Scientist: The target is large ribosomal subunit protein eL31 from Caldivirga: MSSNEIILTINLRDVKEASRRIRAPYAARFIKRIIARYVKVDEDKVKLNENLNNLLWSRGIQKPPSRIKVKVTKREDGSVLVEYQG

The starting design is an antibody Fv: VH: QVQLVQSGAEVKKPGASVKVSCKASGYTFTDYFSNWVRQAPRQGLEWMGMINPSDGNTRYAQKFKDRVTMTRDTSTSTVYMELSSLRSEDTAVYYCAREPALNLPKESDYWGQGTLVTVSS VL: DIVMTQTPLSLSVTPGQPASISCRSSESLDQGIDIIELYWYLHKPGQPPQLLIYLGSNRASGVPDRFSGSGSGTDFTLKISRVEAEDVGVYYCMQNQDEPATFGGGTKVEIK

Co-folded model of the target and the binder:
Amino acid sequence: MSSNEIILTINLRDVKEASRRIRAPYAARFIKRIIARYVKVDEDKVKLNENLNNLLWSRGIQKPPSRIKVKVTKREDGSVLVEYQG
Amino acid sequence: QVQLVQSGAEVKKPGASVKVSCKASGYTFTDYFSNWVRQAPRQGLEWMGMINPSDGNTRYAQKFKDRVTMTRDTSTSTVYMELSSLRSEDTAVYYCAREPALNLPKESDYWGQGTLVTVSS
Amino acid sequence: DIVMTQTPLSLSVTPGQPASISCRSSESLDQGIDIIELYWYLHKPGQPPQLLIYLGSNRASGVPDRFSGSGSGTDFTLKISRVEAEDVGVYYCMQNQDEPATFGGGTKVEIK
Repeated sequence: MSSNEIILTINLRDVKEASRRIRAPYAARFIKRIIARYVKVDEDKVKLNENLNNLLWSRGIQKPPSRIKVKVTKREDGSVLVEYQG
Repeated sequence: QVQLVQSGAEVKKPGASVKVSCKASGYTFTDYFSNWVRQAPRQGLEWMGMINPSDGNTRYAQKFKDRVTMTRDTSTSTVYMELSSLRSEDTAVYYCAREPALNLPKESDYWGQGTLVTVSS
Repeated sequence: DIVMTQTPLSLSVTPGQPASISCRSSESLDQGIDIIELYWYLHKPGQPPQLLIYLGSNRASGVPDRFSGSGSGTDFTLKISRVEAEDVGVYYCMQNQDEPATFGGGTKVEIK
């Protein structure tokens, strides 16, 4: 595995307990916060890719899985990209 | 072969500053965070802060944030920790240690040999 | 800050006998990501700290298999199945989940 990327499993238990109205924005902030904490960057450096955003904002997120896998990539500009993997 | 070689021991008076260097070799310098940890006599280990040498970004423990500055020189693969307004309780051995910035596993945690800083009047 | 509490403060162990060191965190170390950022170090006088166990239970390279780490949540244990003379020193647990990284107070292991 490259030194600039890693695959992580995120526990979505707290997201599942949020009300349906706020669940998508809550999930996005939650993922950014825990990824930023783990990789030691400011939250505003963390970007979610299109397939992860589609997962979070789709009508199907009303019953999210307990865990998701994401690929986390540190880019040369200092940003951190988070991609849904399964 | 991974090495972290620190500058030599220093004796300082209260109110002075100290700057400790840590020269890295045997690995890609910018792929690892550099941590600074100290141990005062008869005390445990205390994390002070870290620097990402790829972009120079720093994170400091709240206790030290007003007195510590960490910098790096990518051309010499060296990180520096400067502690100002020294007090007698800053007498300690100061260590640099590397931490993988992103990858699994985090098993390559190498430490410098330590730098004794003595603060006495 | 996450407070790490180690017990006991010291152990005096007959060579060849087991030793067990407990570490408790003030907050759970398995929130958010399925990775436990809990580490064990051995600090011998005149040497830098040596990493023994990373991510809760993995032995670092070159560490004998008589060392094992276990635990989850807030309760963690380092076990030495047969203590040898070279195992003398101060053992520290450390968490790196939340900033600042924090160490336990240490457990001194001696041979009696």

How does it sit, numbering each chain sequentially?

Colleague: The structures and outcomes here are a model's predictions, plausible but untested by experiment. Light-chain Gly32 and Asp34 form backbone hydrogen bonds with a target strand at Asn11 and Thr9, while light-chain Ile33 and Ile35 rest against the target's helical Tyr38. Heavy-chain Leu102 lies against target Ile6 and Val39, and both chains surround target Lys40.

Scientist: What does glutamate in place of light-chain Gln31 do?

Colleague: The glutamine only grazes target Arg37. With the change, predicted binding is stronger, and it is carried forward. Glu31 gains a backbone hydrogen bond with that arginine, which light-chain Gln97 now touches too. A negative charge may suit this basic patch.

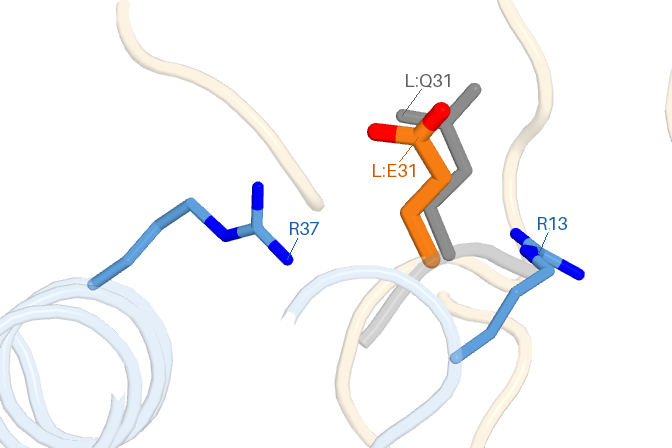
Glutamate (orange) in place of light-chain Gln31 (gray), with target Arg13 and Arg37 (blue). Here and below, any dashes link polar atoms that lie close in one sampled model; only those that persist from model to model count as bonds in the text.

Scientist: And glycine in place of light-chain Asp34, with glutamate in place of light-chain Asp98?

Colleague: Asp34 holds target Thr9 and forms a salt bridge with target Arg67, while Asp98 pairs with target Arg37. Predicted binding is much weaker than for the best design so far. Glu98 keeps its bridge, but Gly34 has no lasting contact, making glycine the likelier cause.

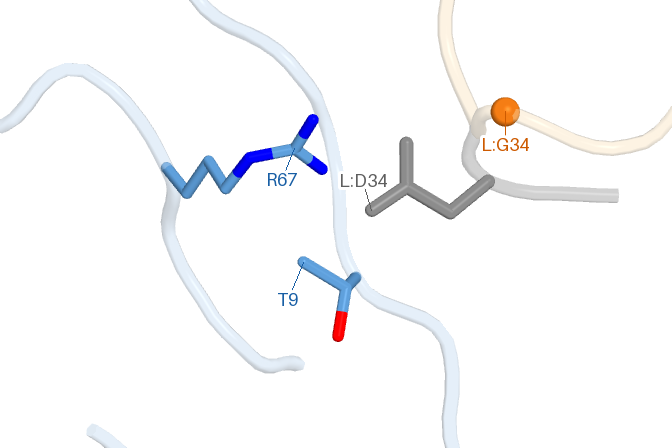
Glycine in place of light-chain Asp34, with target Thr9 and Arg67.

Scientist: What about phenylalanine in place of heavy-chain Leu102 and arginine in place of light-chain Gln97?

Colleague: The leucine touches target Asn4, Glu5, Ile6 and Val39, and the glutamine touches target Arg37. This variant has stronger predicted binding, so both changes stay. Phe102 adds target Tyr38, Val72 and Lys74, while Arg97 lies against Arg37 despite their like charges. The larger ring probably fills a mostly hydrophobic patch better, though the two effects are not separated.

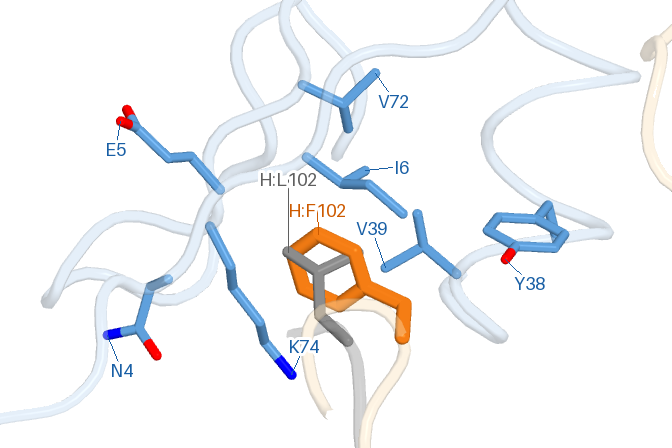
Phenylalanine in place of heavy-chain Leu102, with target Ile6, Tyr38, Val39, Val72 and Lys74.

Scientist: What happens with glycine in place of light-chain Asp34 alone?

Colleague: The aspartate still engages target Thr9 and Arg67, and without it predicted binding is weaker. Glycine merely brushes Thr9, losing both the salt bridge and the backbone hydrogen bond. Its flexibility may loosen the loop, which would explain how removing a side chain costs a backbone bond.

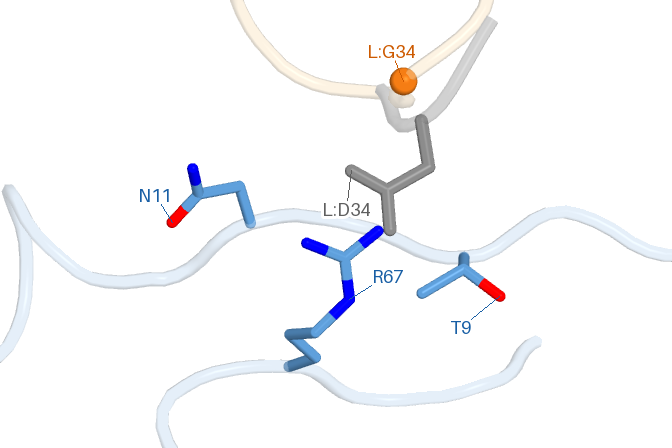
Glycine in place of light-chain Asp34, with target Thr9, Asn11 and Arg67.

Scientist: Suppose that same glycine comes with glutamine in place of light-chain Glu31?

Colleague: Alongside Asp34's strand contacts, Glu31 now forms salt bridges with target Arg33 and Arg37, though it sits near the target's acidic Asp14. Predicted binding becomes much weaker. Gln31 hydrogen-bonds to Arg37, but both bridges go, and Gly34 again hardly reaches Thr9. Losing charge pairs at two points in one loop may compound the damage.

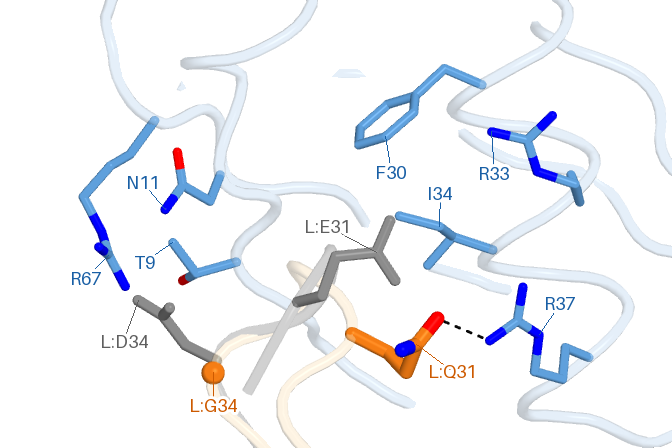
Glutamine and glycine in place of light-chain Glu31 and Asp34, with target Thr9, Arg33, Arg37 and Arg67.

Scientist: How about tryptophan in place of heavy-chain Arg59 and alanine in place of light-chain Asp98?

Colleague: Arg59 leans on target Lys40 and pairs with target Asp42, and Asp98 pairs with target Arg37. The result is much weaker predicted binding. Tryptophan only skims Lys40, and alanine only skims Arg37. Neither can form a salt bridge, which probably contributes.

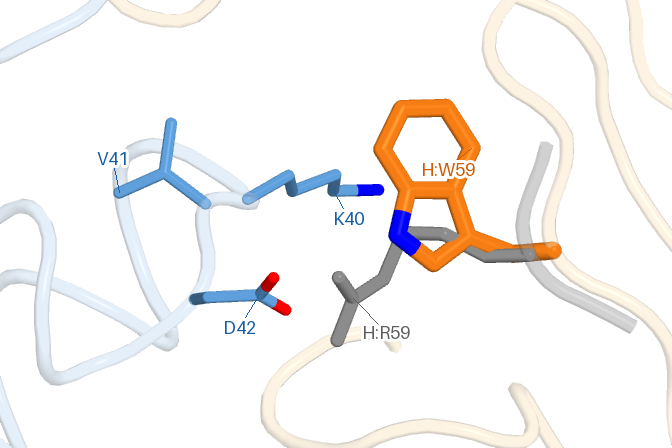
Tryptophan in place of heavy-chain Arg59, with target Lys40, Val41 and Asp42.

Scientist: And valine in place of both heavy-chain Asn103 and light-chain Ile35?

Colleague: Asn103 hydrogen-bonds to the backbone of target Ser3, and Ile35 touches target Tyr38. Here predicted binding is weaker. The valines still touch those residues, but the hydrogen bond is gone, as are light-chain Glu31's salt bridges. These polar losses may explain it, though either change could be responsible.

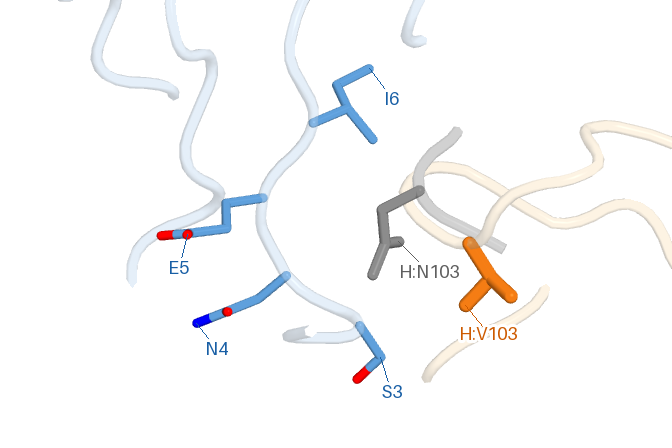
Valine in place of heavy-chain Asn103, with target Ser3, Asn4 and Glu5.

Scientist: What does asparagine in place of heavy-chain Phe102 do?

Colleague: The ring spans the target patch around Ile6, Tyr38, Val39 and Val72. Predicted binding is much weaker with asparagine, which leaves that patch and touches only target Ser3. A small polar side chain seems unable to replace the ring's broad hydrophobic packing.

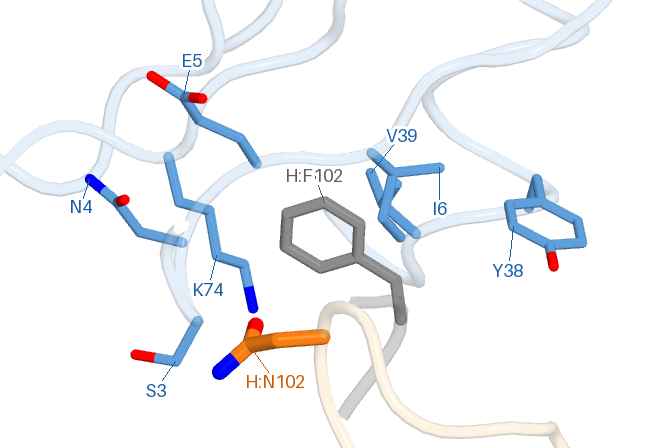
Asparagine in place of heavy-chain Phe102, with target Ser3, Ile6, Tyr38 and Val39.

Scientist: And aspartate in place of heavy-chain Arg59?

Colleague: The arginine contacts target Lys40 and Asp42. Reversing its charge makes predicted binding much weaker. Aspartate finds no stable partner, probably because it is shorter and is repelled by Asp42.

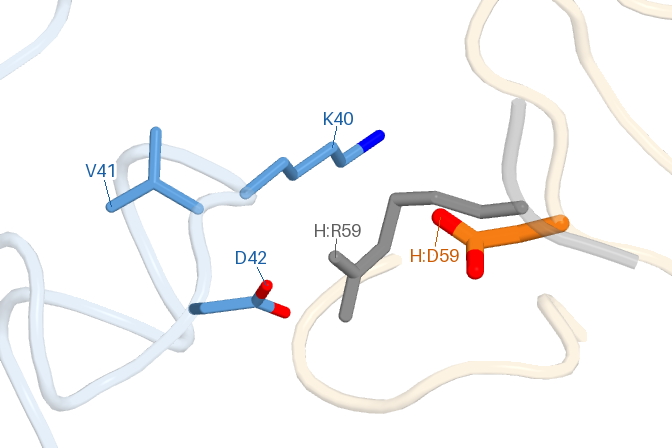
Aspartate in place of heavy-chain Arg59, with target Lys40, Val41 and Asp42.

Scientist: What of phenylalanine in place of light-chain Glu37, with glutamate in place of light-chain Asp98?

Colleague: Glu37 rests on target Tyr38, and Asp98 pairs with target Arg37. Together the changes give much weaker predicted binding. Phe37 still meets Tyr38, but heavy-chain Phe102 no longer does, and Arg37 loses its bridges to light-chain positions 31 and 98. The new ring may crowd its neighbours, though neither change is isolated.

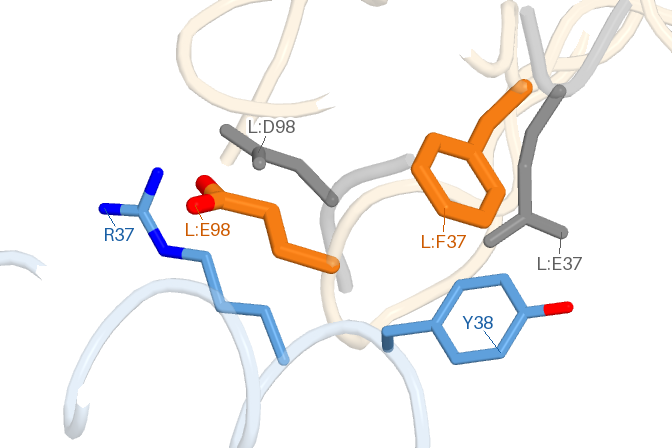
Phenylalanine and glutamate in place of light-chain Glu37 and Asp98, with target Arg37 and Tyr38.

Scientist: How does tyrosine in place of both heavy-chain Phe33 and heavy-chain Glu99 fare?

Colleague: Both contact target Lys40, the glutamate through a salt bridge. Predicted binding is about the same, and the best design so far stands. Tyr33 grazes target Val39 and Lys74, Tyr99 has no settled contact, and light-chain Asn96 switches to a backbone hydrogen bond with Lys40. The contacts do not explain why the losses cost so little.

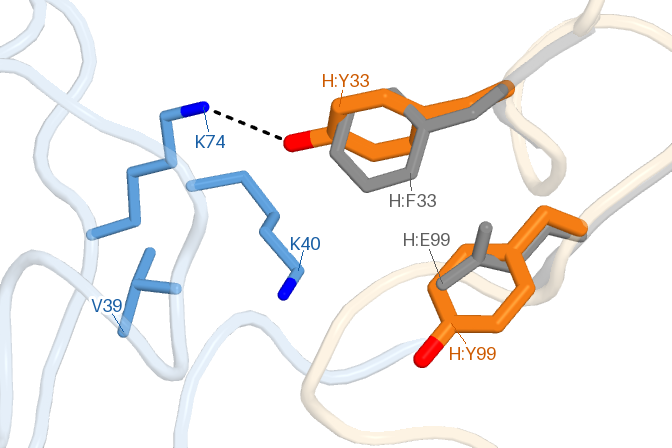
Tyrosines in place of heavy-chain Phe33 and Glu99, with target Val39, Lys40 and Lys74.

Scientist: And glutamine in place of light-chain Glu31, with asparagine in place of light-chain Glu99?

Colleague: Glu31 bridges to target Arg33 and Arg37 while close to target Asp14, and this Glu99 has no regular partner. Predicted binding comes out stronger, and both changes are kept. Gln31 hydrogen-bonds to Asp14 and retains the backbone bond with Arg37, while Asn99 just reaches target Lys40. Position 31's salt bridges go, as does light-chain Asp98's. Relieving repulsion near Asp14 may help, but glutamate was favored at 31 earlier, so the gain may depend on Asn99 or the changed surroundings.

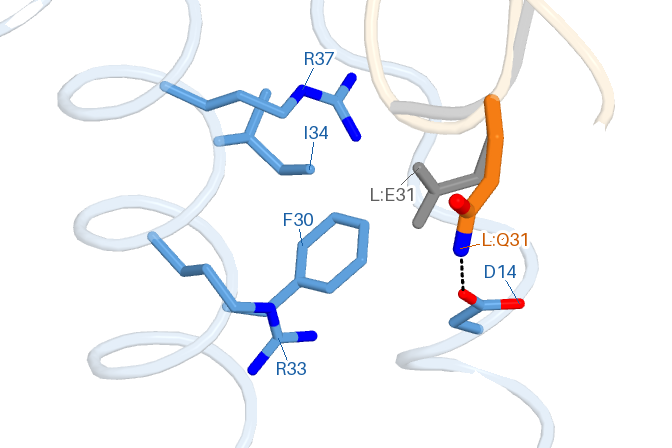
Glutamine in place of light-chain Glu31, with target Asp14, Arg33 and Arg37.

Scientist: What about glycine in place of heavy-chain Asn103 and asparagine in place of light-chain Gly32?

Colleague: They bond to the backbones of target Ser3 and Asn11, respectively. Against the best design so far, predicted binding is weaker. Asn32 keeps its backbone bond and adds contacts with target Ile34 and Arg37, but Gly103 only brushes the target's N-terminus, and light-chain Ile33 leaves target Leu8. The lost Ser3 bond and disturbed packing may outweigh the additions.

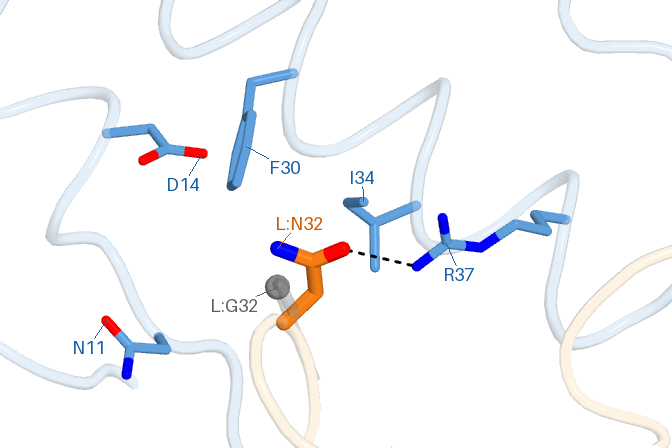
Asparagine in place of light-chain Gly32, with target Asn11, Ile34 and Arg37.

Scientist: And glutamate in place of heavy-chain Met50, with valine in place of light-chain Gln31?

Colleague: Met50 lies against target Lys40, and Gln31 bonds with target Asp14 and Arg37. Predicted binding is much weaker, with no reliable placement of the antibody from which to read contacts. Valine cannot make glutamine's side-chain hydrogen bond, which is one possible cause.

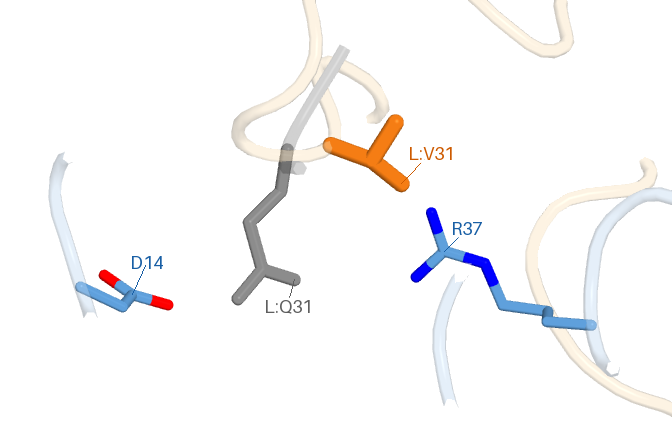
Valine in place of light-chain Gln31, overlaid on the earlier design's pose, with target Asp14 and Arg37.

Scientist: What follows from proline in place of heavy-chain Phe102 and glycine in place of light-chain Asp34?

Colleague: Phe102 covers the target's hydrophobic patch, and Asp34 holds target Thr9 and Arg67. This variant shows much weaker predicted binding, and its pose is too uncertain to describe. Replacing either residue alone was already costly, so it probably loses two anchors at once.

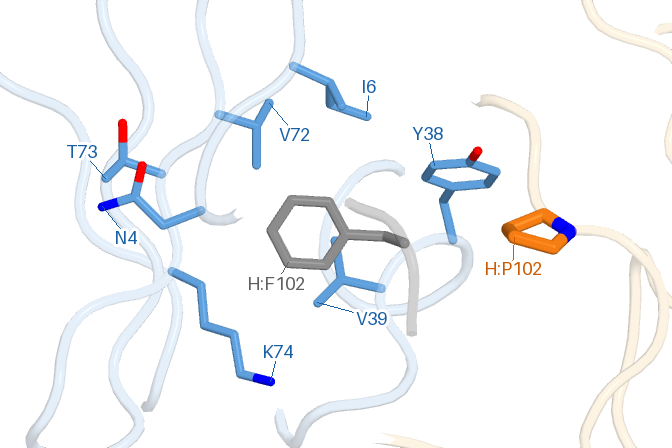
Proline in place of heavy-chain Phe102, overlaid on the earlier design's pose, with target Ile6, Tyr38, Val39 and Val72.

Scientist: How about glutamate in place of heavy-chain Met50 with tryptophan in place of light-chain Arg97?

Colleague: Met50 touches target Lys40, and Arg97 touches target Arg37. Predicted binding is weaker. Glu50 gains a salt bridge with Lys40, and Trp97 covers target Ile34, Arg37 and Tyr38. However, light-chain Gln31 and Asn96 each lose a hydrogen bond, and light-chain Ile33 slips off target Leu8. The new contacts may come at the expense of the surrounding fit.

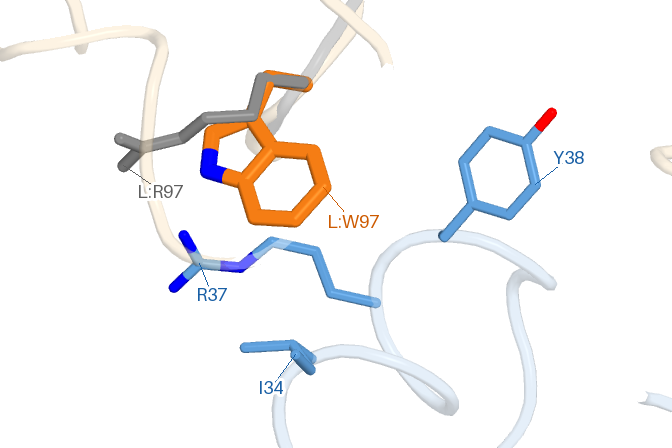
Tryptophan in place of light-chain Arg97, with target Ile34, Arg37 and Tyr38.

Scientist: Which design ranks highest overall?

Colleague: The one with heavy-chain Phe102 and light-chain Arg97 and Asn99, with light-chain position 31 back at glutamine. Its modelled interface is confident, and its predicted binding is much stronger than the starting design's: VH: QVQLVQSGAEVKKPGASVKVSCKASGYTFTDYFSNWVRQAPRQGLEWMGMINPSDGNTRYAQKFKDRVTMTRDTSTSTVYMELSSLRSEDTAVYYCAREPAFNLPKESDYWGQGTLVTVSS VL: DIVMTQTPLSLSVTPGQPASISCRSSESLDQGIDIIELYWYLHKPGQPPQLLIYLGSNRASGVPDRFSGSGSGTDFTLKISRVEAEDVGVYYCMQNRDNPATFGGGTKVEIK

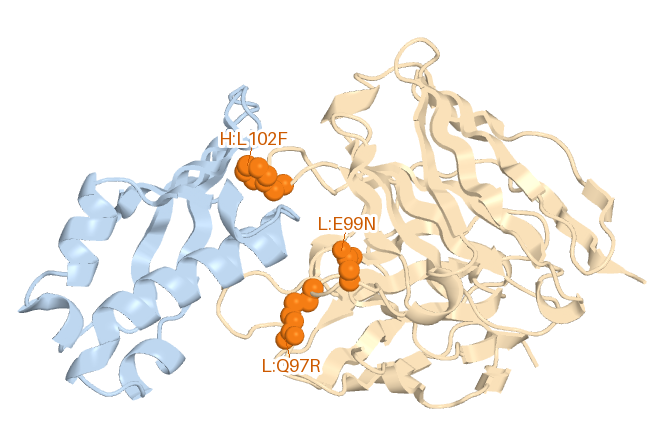
The whole final complex, with the target pale blue, the binder pale orange and side chains that differ from the start as orange spheres.

Scientist: So what does this target want from a binder?

Colleague: The predictions favor a large hydrophobic ring at heavy-chain 102, against target Ile6, Tyr38, Val39 and Val72. They favor aspartate at light-chain 34, pairing with target Thr9 and Arg67, and arginine at heavy-chain 59 beside target Lys40, although its bridge to target Asp42 is absent from the final model. Single changes support all three.

Less directly, they favor asparagine at heavy-chain 103 for target Ser3, glutamine or glutamate at light-chain 31 depending on context, and retaining the light-chain isoleucines against target Tyr38. They argue against glycine at light-chain 34, an acid at heavy-chain 59 and a small polar residue at heavy-chain 102. Extra bulk at light-chain 32, 37 or 97 that disturbs neighbouring contacts also looks unfavorable, though that evidence comes only from paired changes.